Antibody swaps against a single-stranded DNA-binding protein

The target is a single-stranded DNA-binding protein from Bacteroidales: MNKVFLVGNVGKDPEVKYLDQGKVVATFPVATTERGFTAPDGTVVQPQTEWHKVVAWGHSAKFAEQYIKCGNKVFIEGKLSTRSWVDSAGVTRYSTEVVVVNMEGMTAGKPKEDEAPMPNTPPF

The starting antibody Fv, numbered sequentially along each chain, is: VH: EVQLLESGGGLVQPGGSLRLSCAASGFTFSSYAMSWVRQAPGKGLEWVSTIFGGSDFIYDAESVKGRFTISRDNSKNTLYLQMNSLRAEDTAVYYCAKDTLGATKDDKGDIEFPWGQGTLVTVSS VL: QSALTQPRSVSGSPGQSVTISCTGTRSDNINLKLVSWYQQHPGKAPKVIIYDVSKRSSGVPDRFSGSKSGNTASLTISGLQAEDEADYYCSAPAGNSQLFGGGTKVTVL

Predicted complex (target, then binder):
């Protein structure tokens, strides 16, 4: 089983690319933060934030393009996928991505006059 | 103590290059988006570039795209700006800043957004 | 000109309140839910006063407050003091860019 669940904040508007044969991909950063606390010995542990590269394909990409904006809170159900490549200096590089299976907006509010409300369920 | 310390500024001819560095301490560097912001003499603030934690997301102002490259080394707590093809209009004080985007959303504890003291870049014949 | 419009200057007497506006001029890409405010004294680096519309940075007195309504964000300084004389900038994301307003000089009379 390869599953990951994120509830976090979108760091920037999704970057969307329309590819051949009607394929579409959206990528955007999502931050998840662990709370800070004070340990019994008085040590202060600061909050820790992890930035995730979220990748959405097809209908999820179109949902992200239309409804996901910088500062929105989102729920992501996805899977981990690590890509590698060799850069121009011959160094192997890695990028771990969260590939969306299901995504929901968590920012409640009134829609704009000319927009539909953000759906809380998968488009499919 | 939270600190940002820029270095690498100086006088350079048009078409030249400089690399700025910003040493960070006192906070978990990898948790935050980091930015370069510049201020020409007697002018307002202008955003230059932002890099998110993990280095996968980089955003550049249109005026510097293709000429400047932001980068970070989280193992050294250091932010960089490689500036190429410099022009007179790039003359400014360059500030390193911990960005306000992606900050902790639970409002617990004190939240600081330090800026460095700035480093002057002068592009002149 | 910046797409975030601020007045060039505002002034007030000690103990009074001043308000600085920051208005998006032409875009639904400007996200004022993430507006931040910066204070800059002459010869010094900018300092973040307000982030996320209304949240004060560490150590900022509660006489500084932020709000937004529609397409305008506002910074209010109540109980104006001499050390509040400075330049003030608003900033907000706009698509994949970050915008700064043109700045407002606050003068304490």
């Amino acid at each position: 089983m390869n599953k990951v669940f994120l509830v976090g904040n979108v760091g920037k508007d999704p970057e969307v690319k329309y590819l051949d044969q009607g394929k579409v991909v959206a990528t955007f950063p999502v931050a998840t933060t662990e709370r800070g606390f004070t340990a019994p010995d008085g040590t202060v542990v600061q909050p820790q934030t992890e930035w995730h590269k979220v990748v959405a394909w097809g209908h999820s990409a179109k949902f992200a393009e239309q409804y996901i904006k910088c500062g929105n809170k989102v729920f992501i159900e996805g899977k981990l996928s690590t890509r590698s490549w060799v850069d121009s200096a011959g160094v192997t590089r890695y990028s771990t991505e969260v590939v969306v299976v299901n995504m929901e907006g968590m920012t409640a509010g009134k829609p704009k006059e000319d927009e539909a409300p953000m759906p809380n369920t998968p488009p499919f | 103590e939270v600190q940002l310390l820029e270095s690498g500024g100086g006088l350079v001819q048009p078409g030249g290059s400089l690399r700025l560095s910003c040493a960070a301490s006192g906070f978990t560097f990898s948790s935050y988006a980091m930015s370069w912001v510049r201020q020409a003499p007697g002018k307002g603030l202008e955003w230059v570039s932002t890099i998110f934690g993990g280095s996968d997301f980089i955003y550049d102002a249109e005026s510097v795209k293709g000429r400047f490259t932001i980068s970070r080394d989280n193992s050294k707590n250091t932010l960089y700006l490689q500036m190429n093809s410099l022009r007179a209009e790039d003359t400014a004080v360059y500030y390193c800043a911990k960005d306000t985007l992606g900050a902790t959303k639970d409002d617990k504890g004190d939240i600081e957004f330090p800026w460095g003291q700035g480093t002057l870049v002068t592009v002149s014949s | 000109q910046s797409a975030l419009t601020q007045p060039r200057s505002v002034s007030g007497s000690p103990g009074q309140s001043v308000t600085i506006s920051c208005t998006g001029t032409r875009s639904d890409n400007i996200n004022l839910k993430l507006v931040s405010w910066y204070q800059q004294h002459p010869g010094k680096a900018p300092k973040v006063i307000i982030y996320d519309v209304s949240k004060r940075s560490s150590g900022v007195p509660d006489r500084f407050s932020g709000s937004k309504s529609g397409n305008t964000a506002s910074l209010t300084i109540s109980g104006l003091q001499a050390e509040d004389e400075a330049d003030y900038y608003c900033s907000a994301p706009a698509g994949n860019s970050q915008l700064f307003g043109g700045g407002t000089k606050v003068t304490v009379l």

Every structure and every verdict on binding here comes from prediction, not measurement.

Heavy-chain G53, in CDR-H2, only grazes target W51. Is predicted binding worse or better with G53Y? Far worse. The model cannot place the antibody reliably, perhaps because a bulky ring does not fit where glycine sat. The starting design remains the current lead.

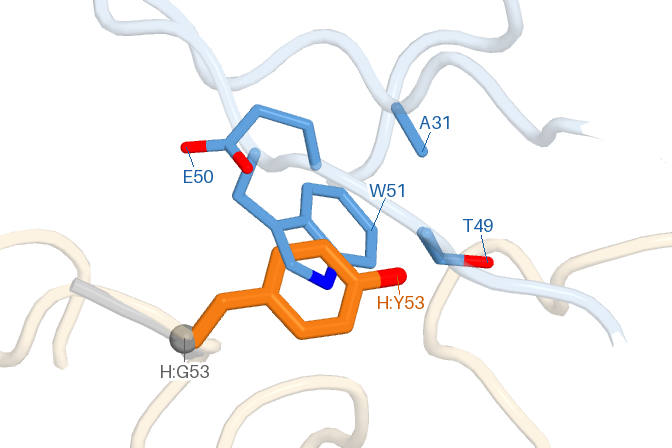
Heavy-chain G53Y is overlaid on the starting pose near target T49 and W51, with the old residue gray, the new one orange and the target's residues blue. Only one of the repeated predictions is pictured each time, with dashes for its possible hydrogen bonds; some don't hold up in repeat predictions, and the text doesn't count them.

Heavy-chain T28, in CDR-H1, rests against target Q48 and hydrogen-bonds to it. Does T28H strengthen or weaken the modelled complex? It strengthens it, and this variant becomes the current lead. Histidine still leans on Q48 but lacks the hydrogen bond, so the contacts alone do not explain the gain.

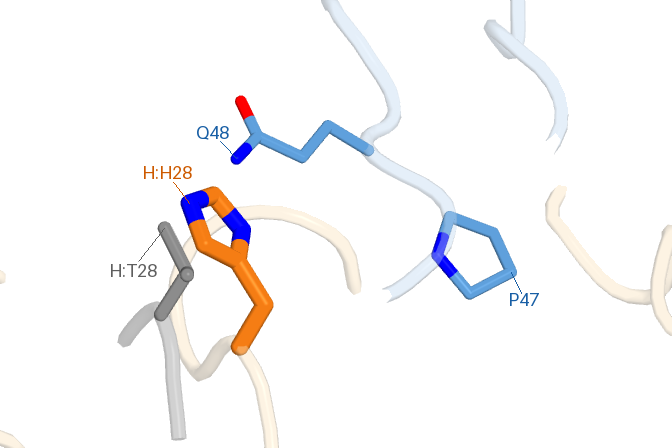
Heavy-chain T28H is shown beside target P47 and Q48.

Light-chain D52 has no lasting contact with the target, while light-chain G95, in CDR-L3, brushes target K12 and D13. Would you call D52L+G95E a gain or a loss for binding? Seemingly a large loss, with no dependable pose predicted. Glutamate may be repelled by D13, or the loop may need glycine's flexibility, though either swap could be responsible.

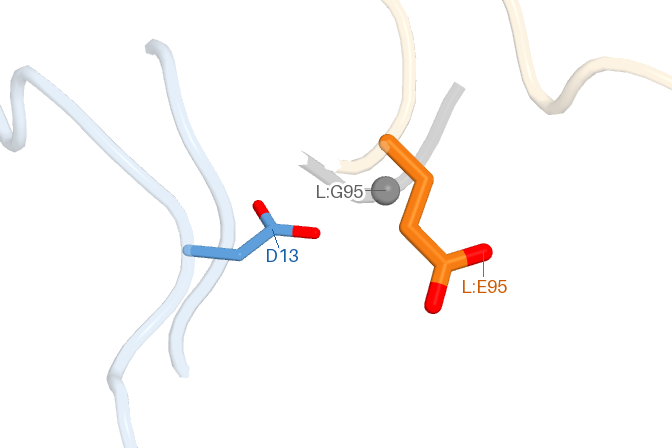
Light-chain G95E is shown with target D13.

In CDR-H3, heavy-chain K105 has no steady partner in the current lead, and heavy-chain D106 skims target T33 and P47. Light-chain L34 lies against target C70 and G71. Does heavy-chain K105R+D106K with light-chain L34Y strengthen the antibody's hold? No, predicted binding gets far weaker, and no convincing complex emerges. The charge reversal or crowding by the tyrosine could be the cause.

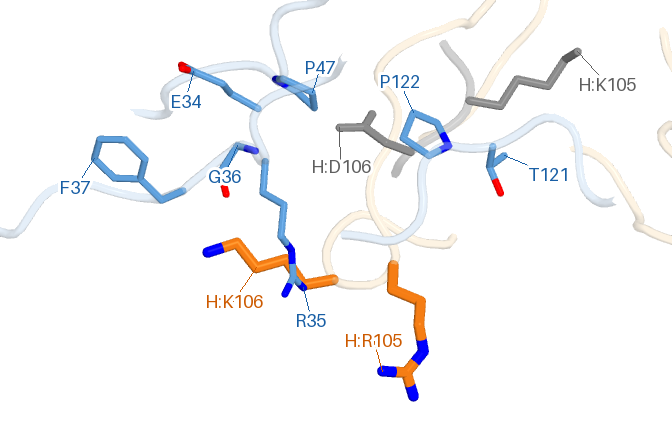
Heavy-chain K105R+D106K is overlaid on the earlier pose near target E34, R35 and P47.

Heavy-chain F57, in CDR-H2, sits against target F28, P29 and K53, and light-chain K33 just reaches target E115. Could heavy-chain F57M with light-chain K33R weaken the interaction? Unlikely; it is predicted to strengthen it, and both swaps enter the current lead. Methionine contacts target P29, W51, H52 and K53, while the arginine finds no steady partner. The antibody shifts, giving heavy-chain D56 salt bridges to target K53 and R83 and bringing heavy-chain Y59 against target P29. Flexible methionine may let the loop settle in a way the rigid ring does not, but it is not tested alone.

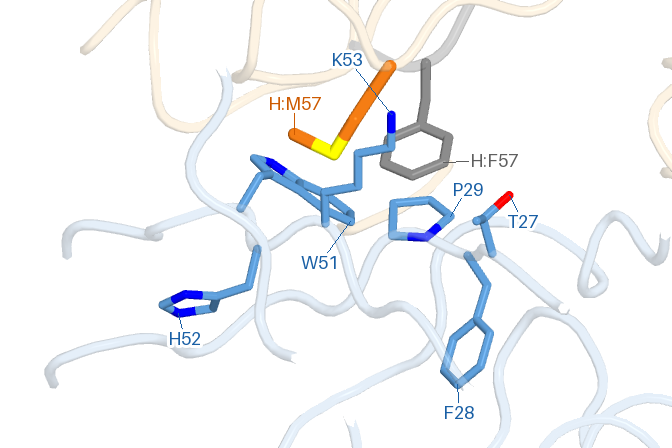
Heavy-chain F57M is shown among target F28, P29, W51, H52 and K53.

Alongside those salt bridges, heavy-chain D56 hydrogen-bonds to target S95. Heavy-chain Y59 lies on target K12 and P29, and heavy-chain D107 touches nothing consistently. Does D56P+Y59G+D107E weaken or strengthen binding? It weakens it greatly in the prediction, leaving no trustworthy pose. Losing both the aspartate's charge and the tyrosine's ring probably removes much of the grip of CDR-H2, and proline may also distort the loop.

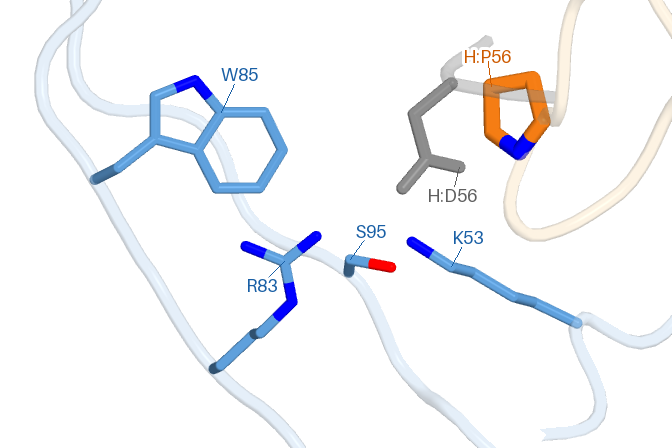
Heavy-chain D56P is shown with target K53, R83, W85 and S95.

Heavy-chain H28 leans on target Q48. In CDR-L3, light-chain P93 grazes target C70, and the backbone of light-chain N96 hydrogen-bonds to target K12. Is binding worse or better with heavy-chain H28T and light-chain P93Y+N96T? Neither; the prediction is about unchanged, and the current lead stays. In a shifted pose, the tyrosine settles against C70, light-chain T96 keeps the backbone bond, and heavy-chain T28 hardly reaches Q48. Small gains and losses may cancel.

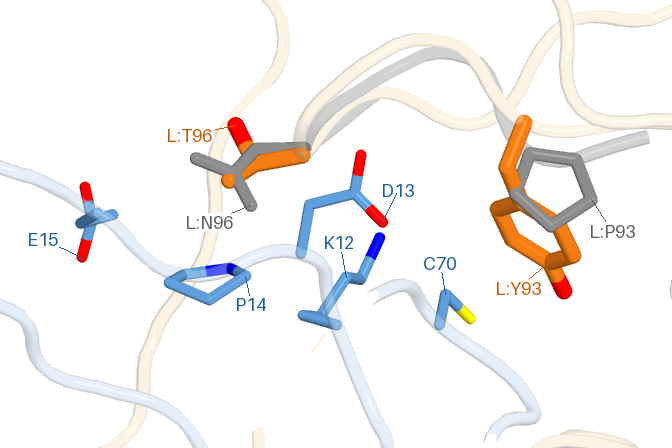
Light-chain P93Y+N96T is shown near target K12, D13, P14, E15 and C70.

Heavy-chain M57 lies among target P29, W51, H52 and K53, and light-chain P93 still brushes target C70. Does heavy-chain M57F with light-chain P93D strengthen or weaken the predicted complex? It weakens it. The new aspartate forms a salt bridge with target K12 but sits close to the like charge of target D13. The phenylalanine meets target T27, F28, P29 and K53, and as the pose moves, heavy-chain D56 loses its salt bridges and heavy-chain Y59 leaves P29. This reversal suggests that methionine supported those contacts, although repulsion from D13 may share the blame.

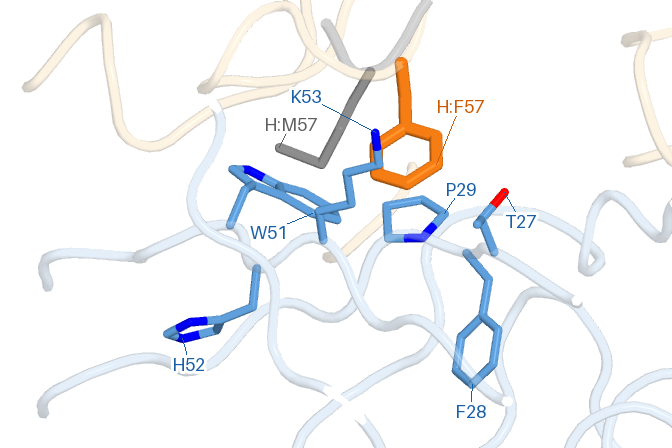
Heavy-chain M57F is shown among target T27, F28, P29, W51, H52 and K53.

In the current lead, heavy-chain D106 forms a salt bridge with target R35, while light-chain G95 and S97 lightly touch target D13 and K12, respectively. In your view, is heavy-chain D106N with light-chain G95D+S97A a gain or a loss? Seemingly a loss, by the prediction. The pose shifts and the alanine's backbone bonds to K12, but the R35 bridge disappears and the new aspartate lies near D13. As with light-chain G95E, an acid beside an acid is a plausible cost.

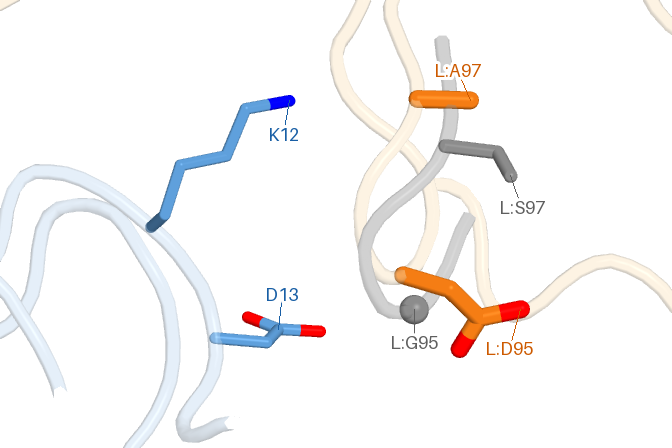
Light-chain G95D+S97A is shown with target K12 and D13.

Heavy-chain S31, in CDR-H1, nestles against target T49 and hydrogen-bonds to that residue's backbone, while its own backbone bonds to target W51. Heavy-chain F52 covers target G11, K12, P29 and W51, and light-chain S97 skims K12. Does heavy-chain S31W+F52Y with light-chain S97Y tighten the antibody's hold? No, computed binding gets much weaker, and the antibody finds no reliable position. Every swap adds bulk, and tryptophan in the snug serine site is a likely, though unproven, culprit.

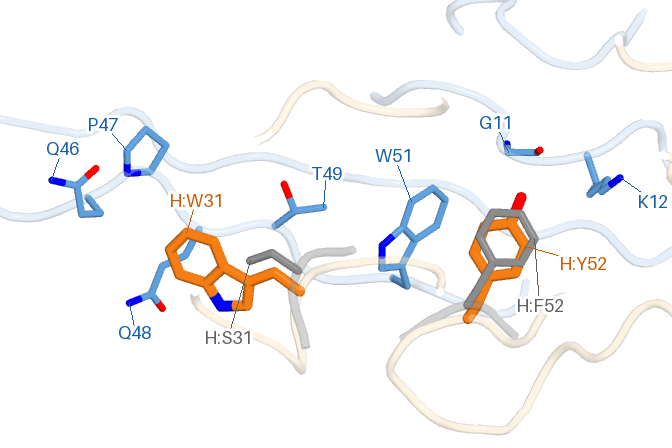
Heavy-chain S31W+F52Y is overlaid on the earlier pose near target G11, K12, T49 and W51.

Heavy-chain S31 thus keeps its bonds to target T49 and W51, and heavy-chain D106 its bridge to target R35. Could S31D+D106K weaken the interaction? Yes, it is expected to weaken it severely, and no clear pose results. Aspartate cannot donate a hydrogen bond as serine's hydroxyl does, and lysine would bring a positive charge toward R35. Either might account for the loss.

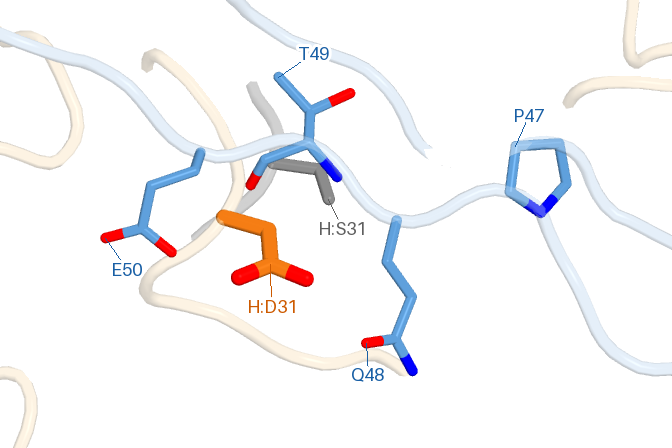
Heavy-chain S31D is shown beside target P47, Q48, T49 and E50.

Heavy-chain H28 rests on target Q48, heavy-chain D107 has no regular partner, and light-chain N96 holds target K12 through its backbone. Does heavy-chain H28T+D107S with light-chain N96Q weaken or strengthen binding? It strengthens it in the model, and this variant becomes the current lead. Glutamine keeps the K12 bond, hydrogen-bonds to the backbone of target D13 and P14, and lies against target E15, probably thanks to its longer reach. The serine hydrogen-bonds to target Q46, the threonine bonds to Q48, and the shifted pose brings heavy-chain T104 onto target P47. Since threonine alone did less well than histidine earlier, the other swaps are the likelier source of the gain.

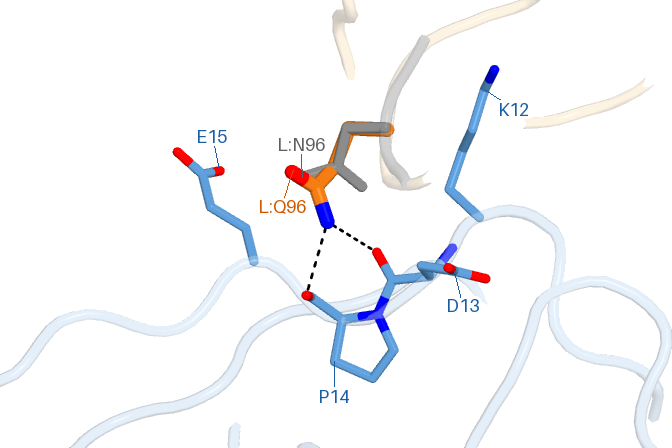
Light-chain N96Q is shown along target K12, D13, P14 and E15.

Heavy-chain S55 makes no persistent contact, heavy-chain D106 now merely brushes target Q46 and P47, and light-chain P93 grazes target C70. Is predicted binding worse or better with heavy-chain S55G+D106G and light-chain P93E? Better, and all these swaps join the current lead. The glutamate lies against target K12 and C70 and forms a salt bridge with K12, while neither glycine holds the target. The pose moves, so heavy-chain T28 loses target Q48, and heavy-chain D56 loses its bridge to target K53 but settles against target S95. Glutamate's length may let it reach K12 while avoiding target D13, which aspartate did not manage, though the glycines may also help by loosening their loops.

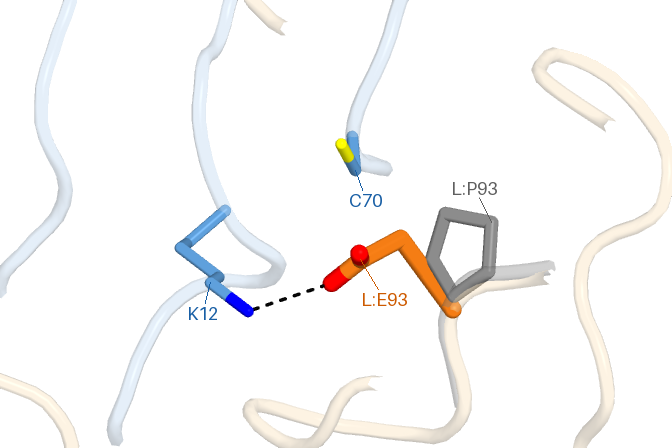
Light-chain P93E is shown with target K12 and C70.

Heavy-chain F52 still covers target G11, K12, P29 and W51. Heavy-chain D56 touches target K53 and hydrogen-bonds to target S95, and light-chain S97 just reaches K12. Does heavy-chain F52Y+D56L with light-chain S97N strengthen or weaken the modelled complex? It weakens it. Tyrosine keeps the ring's contacts and adds a hydrogen bond to the G11 backbone, but leucine sits against K53 and S95 without bonding. The asparagine finds no steady partner, and light-chain Q96 trades its backbone bond to K12 for simple contact. The lost polar interactions probably outweigh the new one.

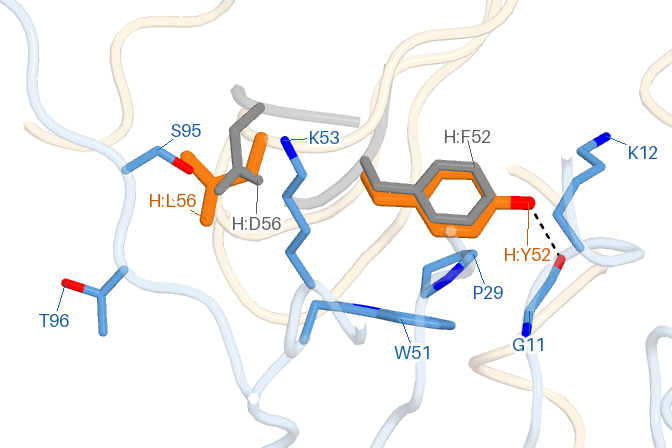
Heavy-chain F52Y+D56L is shown with target G11, K12, P29, W51, K53 and S95.

The best design overall, predicted to bind far better than the start and with a confidently modelled interface, carries heavy-chain S55G+F57M+D106G+D107S and light-chain K33R+P93E+N96Q: VH: EVQLLESGGGLVQPGGSLRLSCAASGFTFSSYAMSWVRQAPGKGLEWVSTIFGGGDMIYDAESVKGRFTISRDNSKNTLYLQMNSLRAEDTAVYYCAKDTLGATKGSKGDIEFPWGQGTLVTVSS VL: QSALTQPRSVSGSPGQSVTISCTGTRSDNINLRLVSWYQQHPGKAPKVIIYDVSKRSSGVPDRFSGSKSGNTASLTISGLQAEDEADYYCSAEAGQSQLFGGGTKVTVL

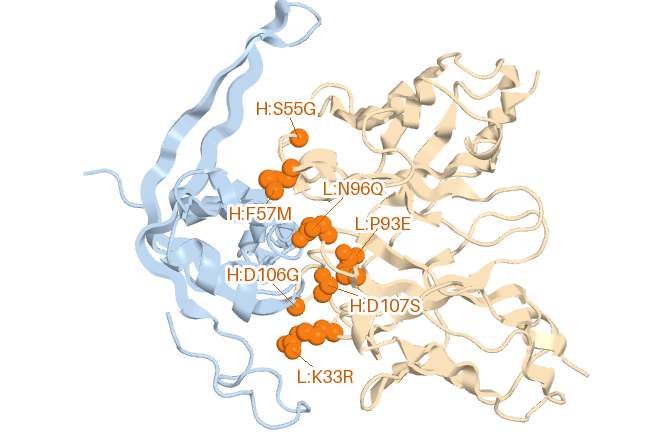
The final complex is shown with the target pale blue, the antibody pale orange and the side chains that differ from the start as orange spheres.

What, then, does this target want from a binder? On the heavy chain, the predictions favor a small hydrogen-bonding serine at 31 against target T49 and W51. They favor aromatic rings at 52 and 59 and a flexible methionine at 57, together covering the surface around target K12, P29, W51 and K53. Heavy-chain D56 supplies a polar partner for target S95, and heavy-chain T104 rests on target T33 and P47.

On the light chain, the favored design keeps N31 bonded to the backbone of target C70 and L34 against target C70 and G71. It adds longer polar side chains in CDR-L3: glutamate at 93 to pair with target K12, and glutamine at 96 to reach the backbone of target D13 and P14.

The predictions disfavor a bulky ring at heavy-chain 53. Less certainly, because these swaps came in groups, they also disfavor bulk or negative charge at heavy-chain 31, nonpolar residues at heavy-chain 56, lysine at heavy-chain 106, and acids placed near target D13, especially at light-chain 95.